The binder covers a patch of the Achromobacter blue-light-activated protein formed by one face of a helix, a neighboring loop and the start of another helix. The patch is largely hydrophobic, with acidic residues around its edges.

Target: MPRIQAPAGAPPVLVVDDDPDARWLLATLLTEAGYVVSEASNADDALRRLADRPDIQAMLTDIQMPGTMDGFELAMRVNRQSPEIAVLLTSGREHPDANALPAGMKFLLKPWAPAEMLDQLELLLNGKQGAA

Starting binder: QRYDPEDLAIGMRILDIDPEELERVTSPEGKRELARRFFRAADEVMRENPGSRRTRRLLRVFWRALQALLRYLRERMAARQ

Predicted starting complex, target first:
């Protein structure tokens, strides 16, 4: 049975979610697929992780997070400050700006299948490599 | 209880796991194995009828059930310390 695999080189990625069970699940899925995974529980923690780990190539963040900044605001800041980082936004609800995201960002509405999510992440990472 | 018991029961049914088998899940590797079973089941559901409204409803049930199962396991491990 074919498995969807991370791009070569074990790409470093960051998972951002305030729910410890959801965060663990996504980190487990990505690790099984061959990614190197860092975790953050909120937007401030995510920004610290990105500053400490400049080799992170993608961030996957849930939109609904408590705190000073939600996941959409976090994603827009990261895209502005570090446009080389791919961002995959996830949400249980439609978002009005989902059709107008900057290059390097994608929105994935829950519920998604694991292979579907891995496909979208791979496409984002490959697009960053080939985009010009 | 931080989980919906109905969602937990659905998760056990999806995995075809009885309460005795669930009680034997005591390690991080056992927890990962349950997650792998859910990943496979969710991907199978999507493969059979991609993109349909029915498939999305089933995936929502799967995700809720998995989250309830993981919450149950986390709280059980906390109670054992």
């Amino acid at each position: 049975m074919p498995r969807i695999q991370a791009p070569a080189g074990a790409p470093p990625v960051l998972v951002v979610d305030d729910d410890p069970d959801a965060r663990w699940l996504l980190a487990t899925l990505l690790t099984e697929a061959g990614y190197v995974v860092s975790e953050a529980s909120n937007a401030d923690d995510a920004l610290r992780r990105l500053a400490d780990r400049p080799d992170i190539q993608a961030m996957l963040t849930d939109i609904q997070m408590p705190g000073t900044m939600d996941g959409f605001e976090l994603a827009m800041r990261v895209n502005r400050q570090s446009p080389e980082i791919a961002v995959l936004l996830t949400s249980g609800r439609e978002h009005p700006d989902a059709n107008a995201l900057p290059a390097g960002m994608k929105f994935l509405l829950k519920p998604w299948a694991p292979a579907e999510m891995l496909d979208q992440l791979e496409l984002l990472l490959n697009g960053k490599q080939g985009a010009a | 209880q931080r989980y919906d018991p109905e969602d937990l029961a659905i998760g056990m049914r999806i995995l075809d796991i009885d309460p005795e088998e669930l009680e034997r899940v005591t390690s991080p590797e056992g927890k990962r194995e349950l997650a792998r079973r859910f990943f496979r089941a969710a991907d199978e559901v999507m493969r059979e009828n991609p993109g349909s409204r029915r498939t999305r409803r089933l995936l929502r049930v799967f995700w809720r059930a998995l989250q309830a199962l993981l919450r149950y396991l986390r709280e059980r491990m906390a109670a054992r310390q």

The binder's third and fourth helices lie across target W24, L25, T28 and L29 and reach the stretch from P111 to E116. All structures and effects described here come from computational prediction of the interface, not from measurement.

## Round 1: A35L

Binder A35, in the third helix, rests against target W24. Changing it to leucine gives a predicted loss, so alanine stays. The leucine reaches target L25 and T28 as well as W24, but binder A42 loses touch with target P114. Extra bulk here may prop the rest of the helix away from the surface.

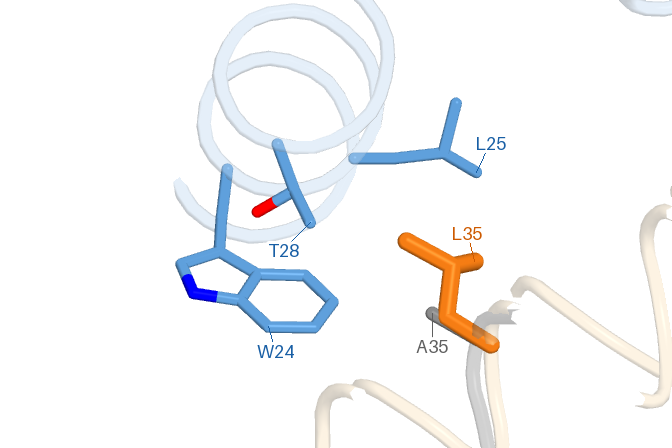
A35L beside target W24, L25 and T28, with the old side chain in gray, the new one in orange and target residues in blue. Each close-up shows one of several predicted models, with close polar atoms joined by dashes; the text follows the consensus of the predictions, so the two can differ.

## Round 2: D43G

Further along that helix, D43 touches target P114 and A115 and hydrogen bonds to the A115 backbone. With glycine, predicted affinity is far lower, and the change is dropped. G43 makes no lasting contact, and binder R32 and A42 lose target T28 and P114 respectively, although binder L59 gains A113. Aspartate is well suited to capping exposed backbone at the start of a helix, which is probably its job here. Glycine may also loosen the binder's own helix.

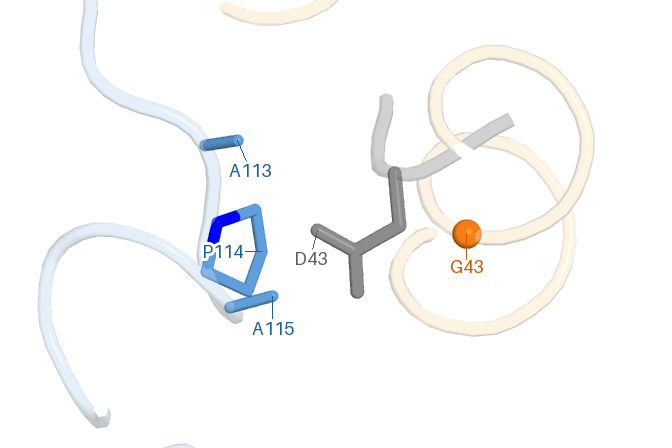
D43G with target A113, P114 and A115.

## Round 3: L66V

Binder L66, in the fourth helix, leans on target L25. The valine version is a better predicted binder and becomes the best design so far. V66 only grazes L25, but binder F38 now meets that residue, and binder F39 picks up target T28 as binder R32 lets it go. The shorter side chain seems to give the nearby aromatic rings room to settle onto the target.

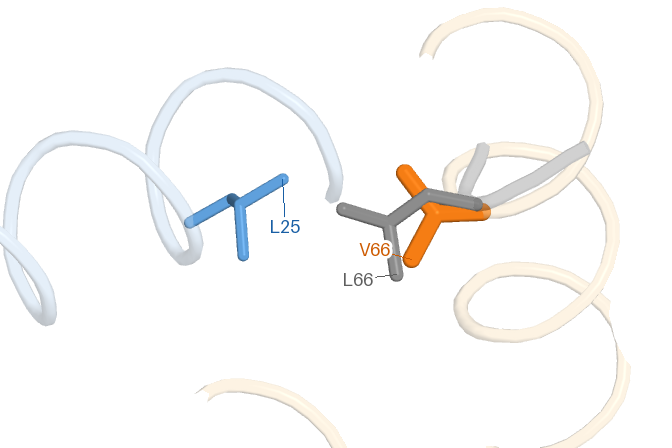
L66V next to target L25.

## Round 4: F39H

With V66 in place, binder F39 spans target L25, T28, L29 and P114. Histidine is predicted to weaken binding and is not kept. It holds all of those partners except T28. A smaller, more polar ring is probably a poorer match for this greasy spot.

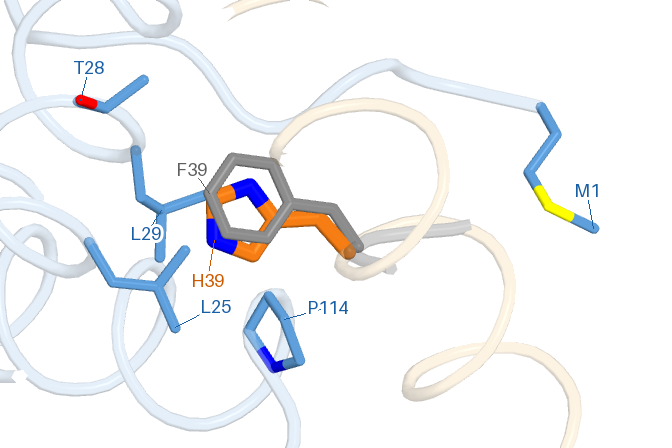
F39H among target L25, T28, L29 and P114.

## Round 5: F39M

Methionine replaces the same ring, which bridges target L25, T28 and L29 to P114. Predicted affinity falls, so F39 remains. M39 touches target L29, E32 and P114 but misses L25 and T28, while binder R74 adds packing against target D21. A flexible chain apparently covers the center of the patch less well than a flat ring.

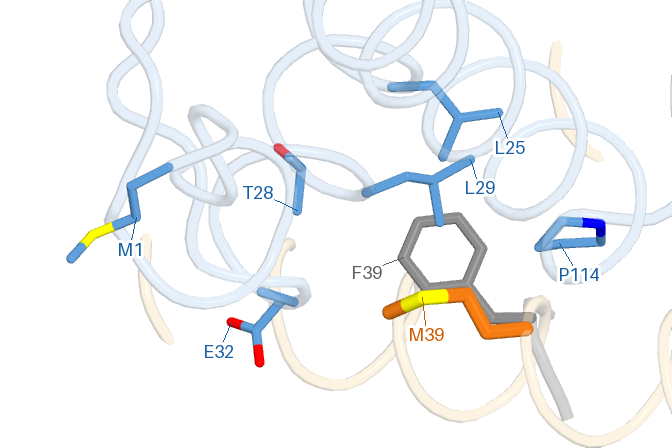
F39M with target L25, T28, L29, E32 and P114.

## Round 6: F39L

Leucine takes the place of binder F39 against target L25, T28, L29 and P114. The result is a poorer predicted binder, which is set aside. Like histidine, leucine loses T28 and retains the rest. That suggests hydrophobicity alone is not enough, and that the size and shape of phenylalanine matter too.

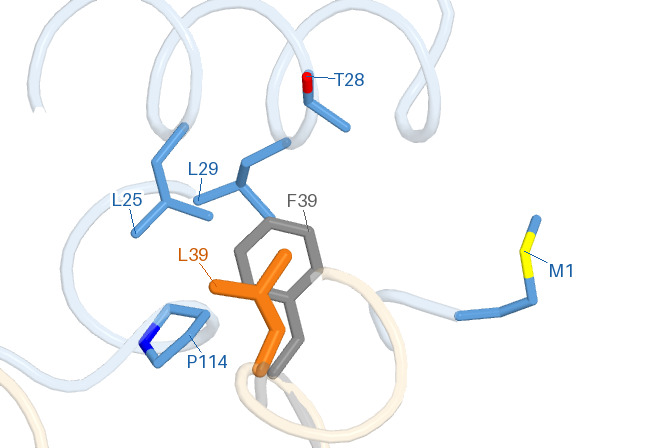
F39L against target L25, T28, L29 and P114.

## Round 7: L59E

Binder L59, in the fourth helix, sits on P111 in the target loop. Glutamate brings a large predicted loss, and leucine is retained. E59 still touches P111, but binder R56 loses both its hydrogen bond to the P111 backbone and its salt bridge to target E116. The new carboxylate may draw R56 away from the target, and it would also be costly to bury.

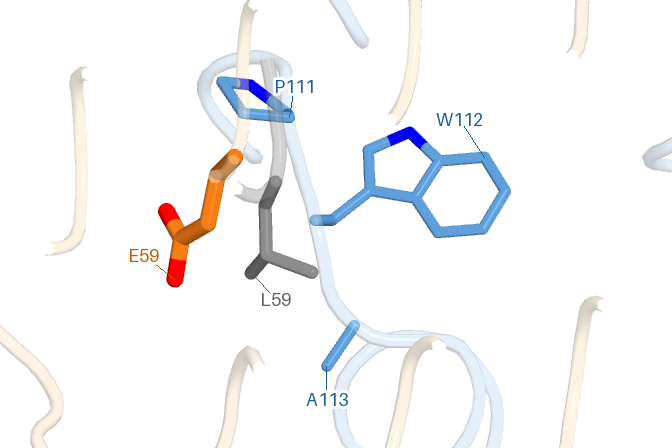
L59E near target P111, W112 and A113.

## Round 8: R60E

The next binder residue, R60, also lies against target P111. Reversing its charge leaves predicted affinity about the same, and the best design so far keeps arginine. E60 maintains the contact, so the packing probably depends on the carbon stem of the side chain more than on its charged tip.

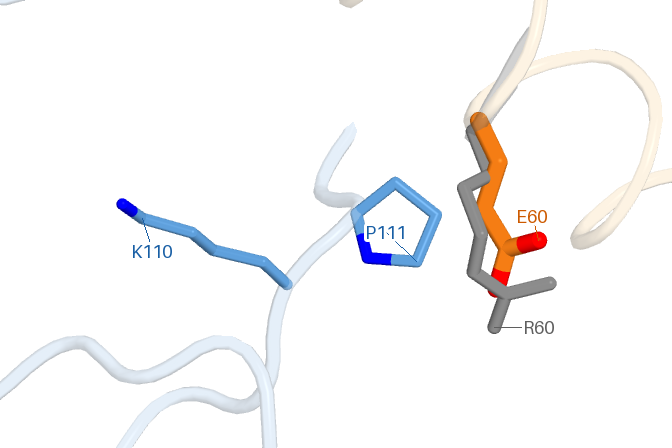
R60E beside target K110 and P111.

## Round 9: W63Y

Binder W63, midway along the fourth helix, contacts target L25 and W112 and hydrogen bonds to the W112 backbone. Tyrosine yields a predicted gain and is carried forward with V66. Y63 preserves those interactions, while binder L59 gains target W112 and binder Q67 gains target A22. The slimmer ring likely does the same job while letting its neighbors come closer.

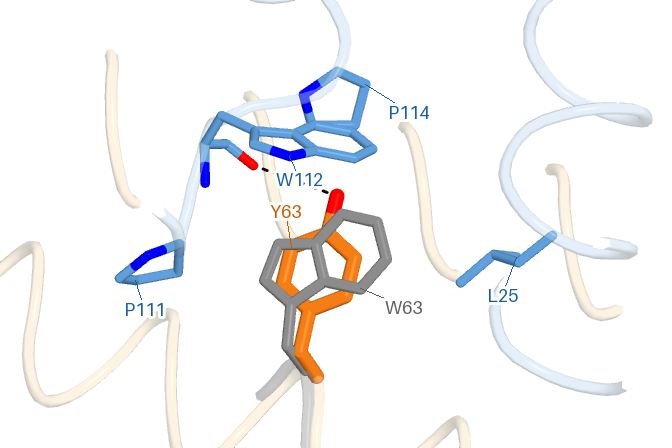
W63Y with target L25, P111, W112 and P114.

## Round 10: Y63D

Aspartate now replaces that tyrosine, which touches target L25 and W112 and bonds to the latter's backbone. Predicted affinity is lower, so Y63 stays. D63 has no consistent partner, and binder L59 comes off target W112 and A113. A new hydrogen bond from binder Q67 to the target A22 backbone does not compensate. Aspartate is presumably too short and too polar to stand in for the ring.

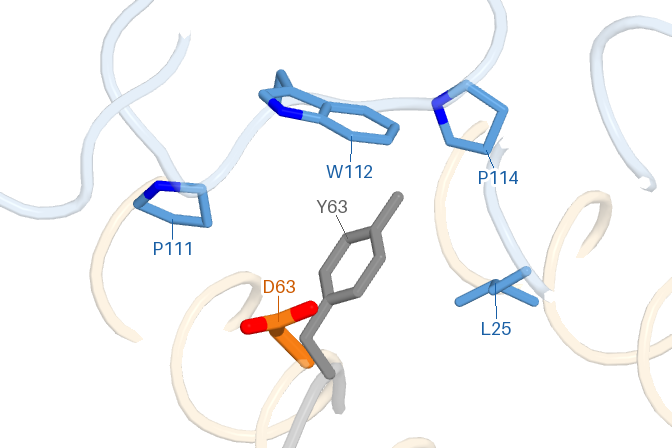
Y63D shown with target L25, P111, W112 and P114.

## Round 11: Q67K

One helical turn on, binder Q67 meets target A22. Lysine makes no real difference to predicted binding and is not adopted. K67 keeps A22 and forms a salt bridge with target D19, while binder L59 loses target W112. These effects may cancel, or a salt bridge at the watery rim may simply be worth little.

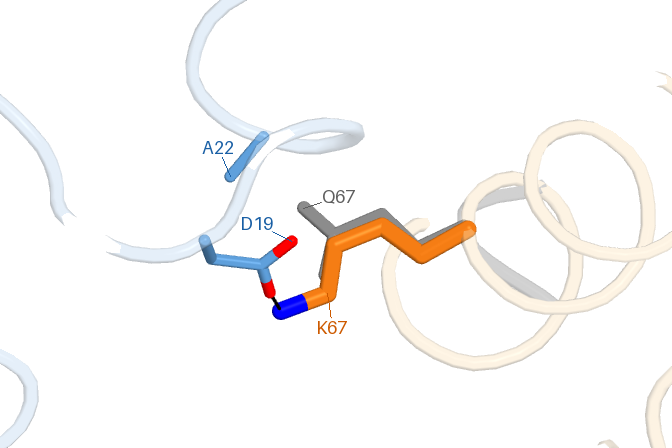
Q67K near target D19 and A22.

## Round 12: L34V

Binder L34, in the third helix, has no persistent contact with the target. Predicted affinity is essentially unchanged with valine, and leucine remains. V34 is likewise out of contact, which probably explains the tolerance. Binder L59 and L70 lose target W112 and D21 respectively, at no evident cost.

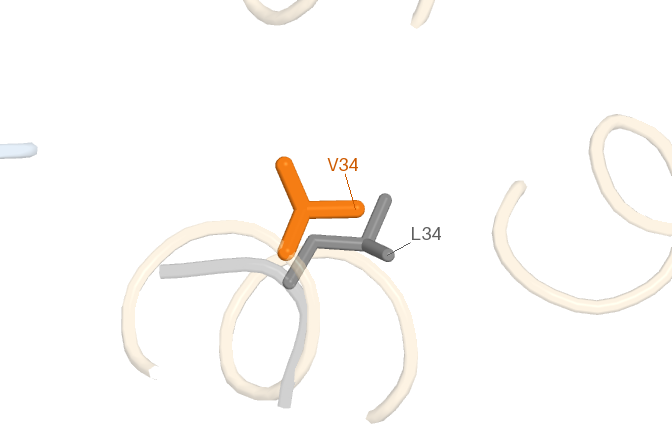
L34V, with no target residue close enough to be drawn.

## Round 13: Q67L

Binder Q67, resting on target A22, becomes leucine. This is about an equal predicted binder, so glutamine stays. L67 touches target D21 as well as A22, while binder L59 slips off target W112 and A113. With glutamine, lysine and leucine faring alike, this position appears fairly indifferent to side chain chemistry.

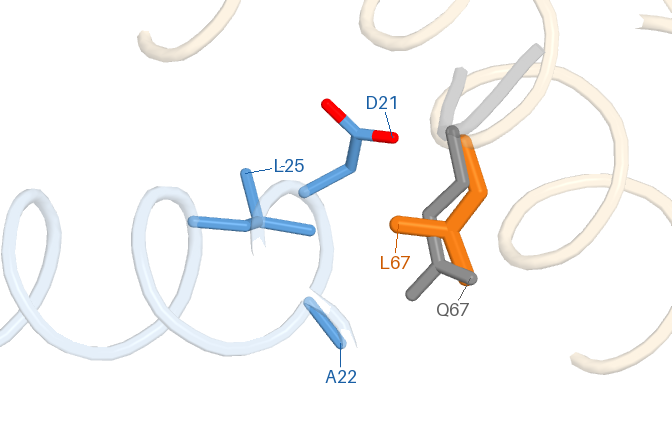
Q67L with target D21, A22 and L25.

## Round 14: L69V

Binder L69 belongs to the fourth helix but does not steadily engage the target. Shortening it to valine is predicted to be neutral, and the change is not carried forward. V69 makes no regular contact either, and the other contacts hold, as one would expect for a position outside the binding face.

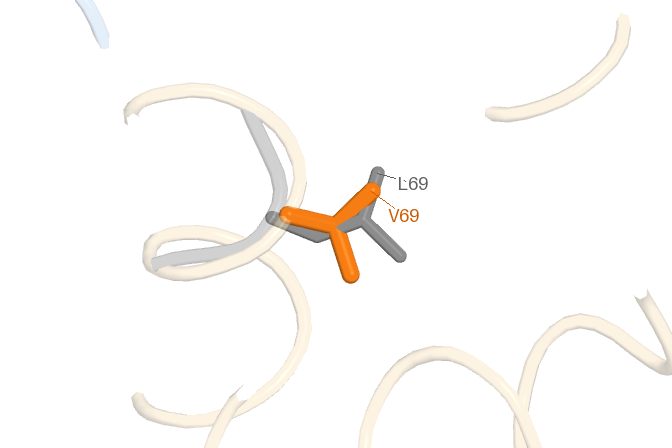
L69V, without any target residue near enough to show.

## Round 15: F39R

Arginine replaces binder F39 over target L25, T28, L29 and P114. Binding is predicted to weaken, and the change is discarded. Of those partners, R39 keeps only P114. Around it, binder A35 shifts from target W24 to T28, binder F38 reaches P114, and binder L59 loses W112. A charged group probably cannot settle on this nonpolar surface.

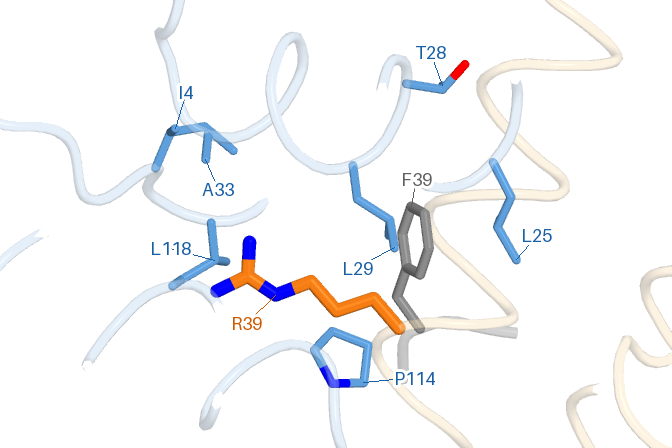
F39R amid target residues including L25, T28, L29 and P114.

## Round 16: F39M

Methionine is tried at binder position 39 with Y63 now present, where phenylalanine still covers target L25, T28, L29 and P114. The outcome is a predicted loss, so the ring stays. As in round 5, M39 trades L25 and T28 for target E32, and here binder L59 also loses W112. The preference for phenylalanine seems to hold with either aromatic residue at 63.

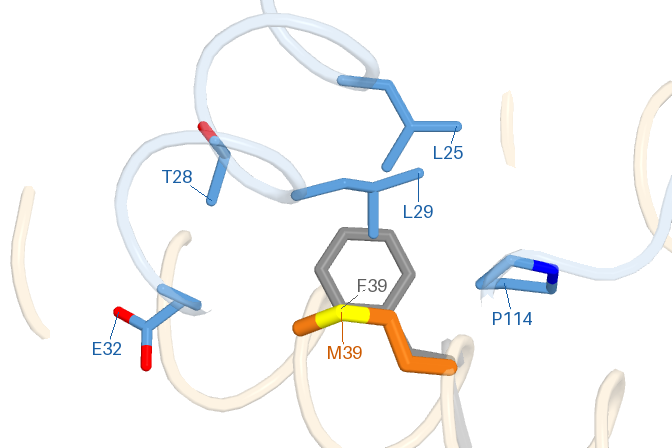
F39M alongside target L25, T28, L29, E32 and P114.

## Round 17: A42G

Binder A42, in the third helix, nestles against target P114. Glycine makes a poorer predicted binder, and alanine is kept. G42 only brushes target A113 and P114, and binder Q67 loses target A22. The alanine methyl likely fills a small gap while also steadying the helix.

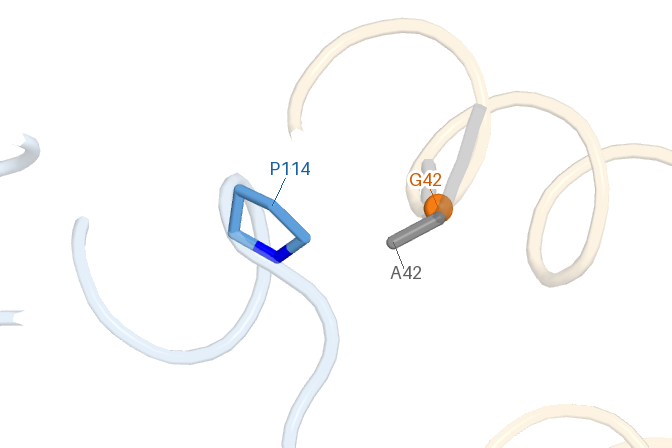
A42G next to target P114.

## Round 18: L70W

Binder L70, in the fourth helix, lies against target D21, W24 and L25. Tryptophan lowers predicted affinity and is not retained. W70 touches the same residues, but binder Q67 and R74, on either side, lose target A22 and P20 respectively. The large ring may wedge this end of the helix away from the target.

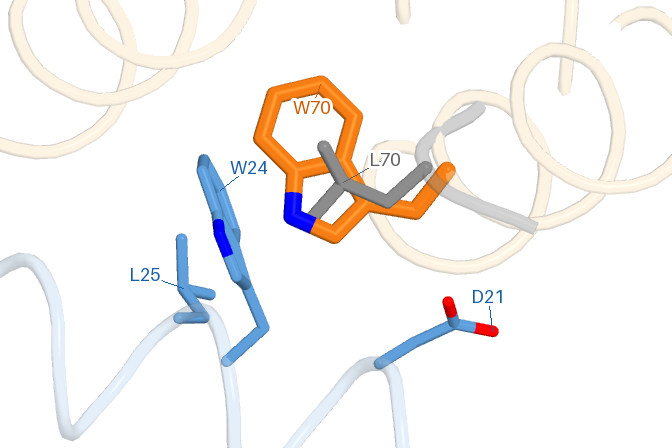
L70W with target D21, W24 and L25.

## The final design and what the target wants

The best design overall carries L66V and W63Y. It is a far better predicted binder than the starting design, and its interface is modelled with confidence.

Final binder: QRYDPEDLAIGMRILDIDPEELERVTSPEGKRELARRFFRAADEVMRENPGSRRTRRLLRVFYRAVQALLRYLRERMAARQ

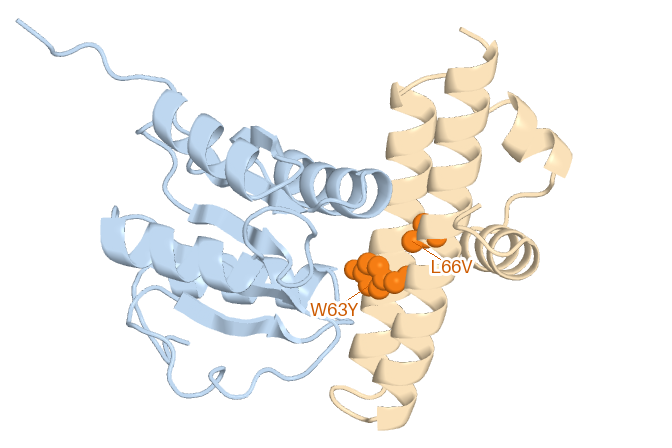
The whole final complex, with the target in pale blue, the binder in pale orange and the changed side chains V66 and Y63 as orange spheres.

The predictions favor a closely fitted hydrophobic center around target L25 and P114. Binder position 39 does best with phenylalanine, ahead of histidine, methionine, leucine and arginine. Position 63 suits an aromatic side chain that can hydrogen bond to the target W112 backbone, with tyrosine ahead of tryptophan. Around these rings, modest sizes are preferred: alanine at 35 and 42, valine at 66 and leucine at 70.

Along target P111 to E116, the predictions favor aspartate at binder position 43, bonded to the A115 backbone, and leucine at 59, beside binder R56 and its links to P111 and E116. The changes at 43 and 59 give the largest predicted losses. Binder R36 and R74 form modelled salt bridges with target E32 and D21, though no round changes either one. Positions 34, 60, 67 and 69 tolerate the substitutions tried.

The things to avoid, by these predictions, are extra bulk at 35 or 70, glycine at 42 or 43, arginine at 39 and acidic residues at 59 or 63. A side chain that touches more of the target can still lower predicted affinity, so check what happens to its neighbors as well.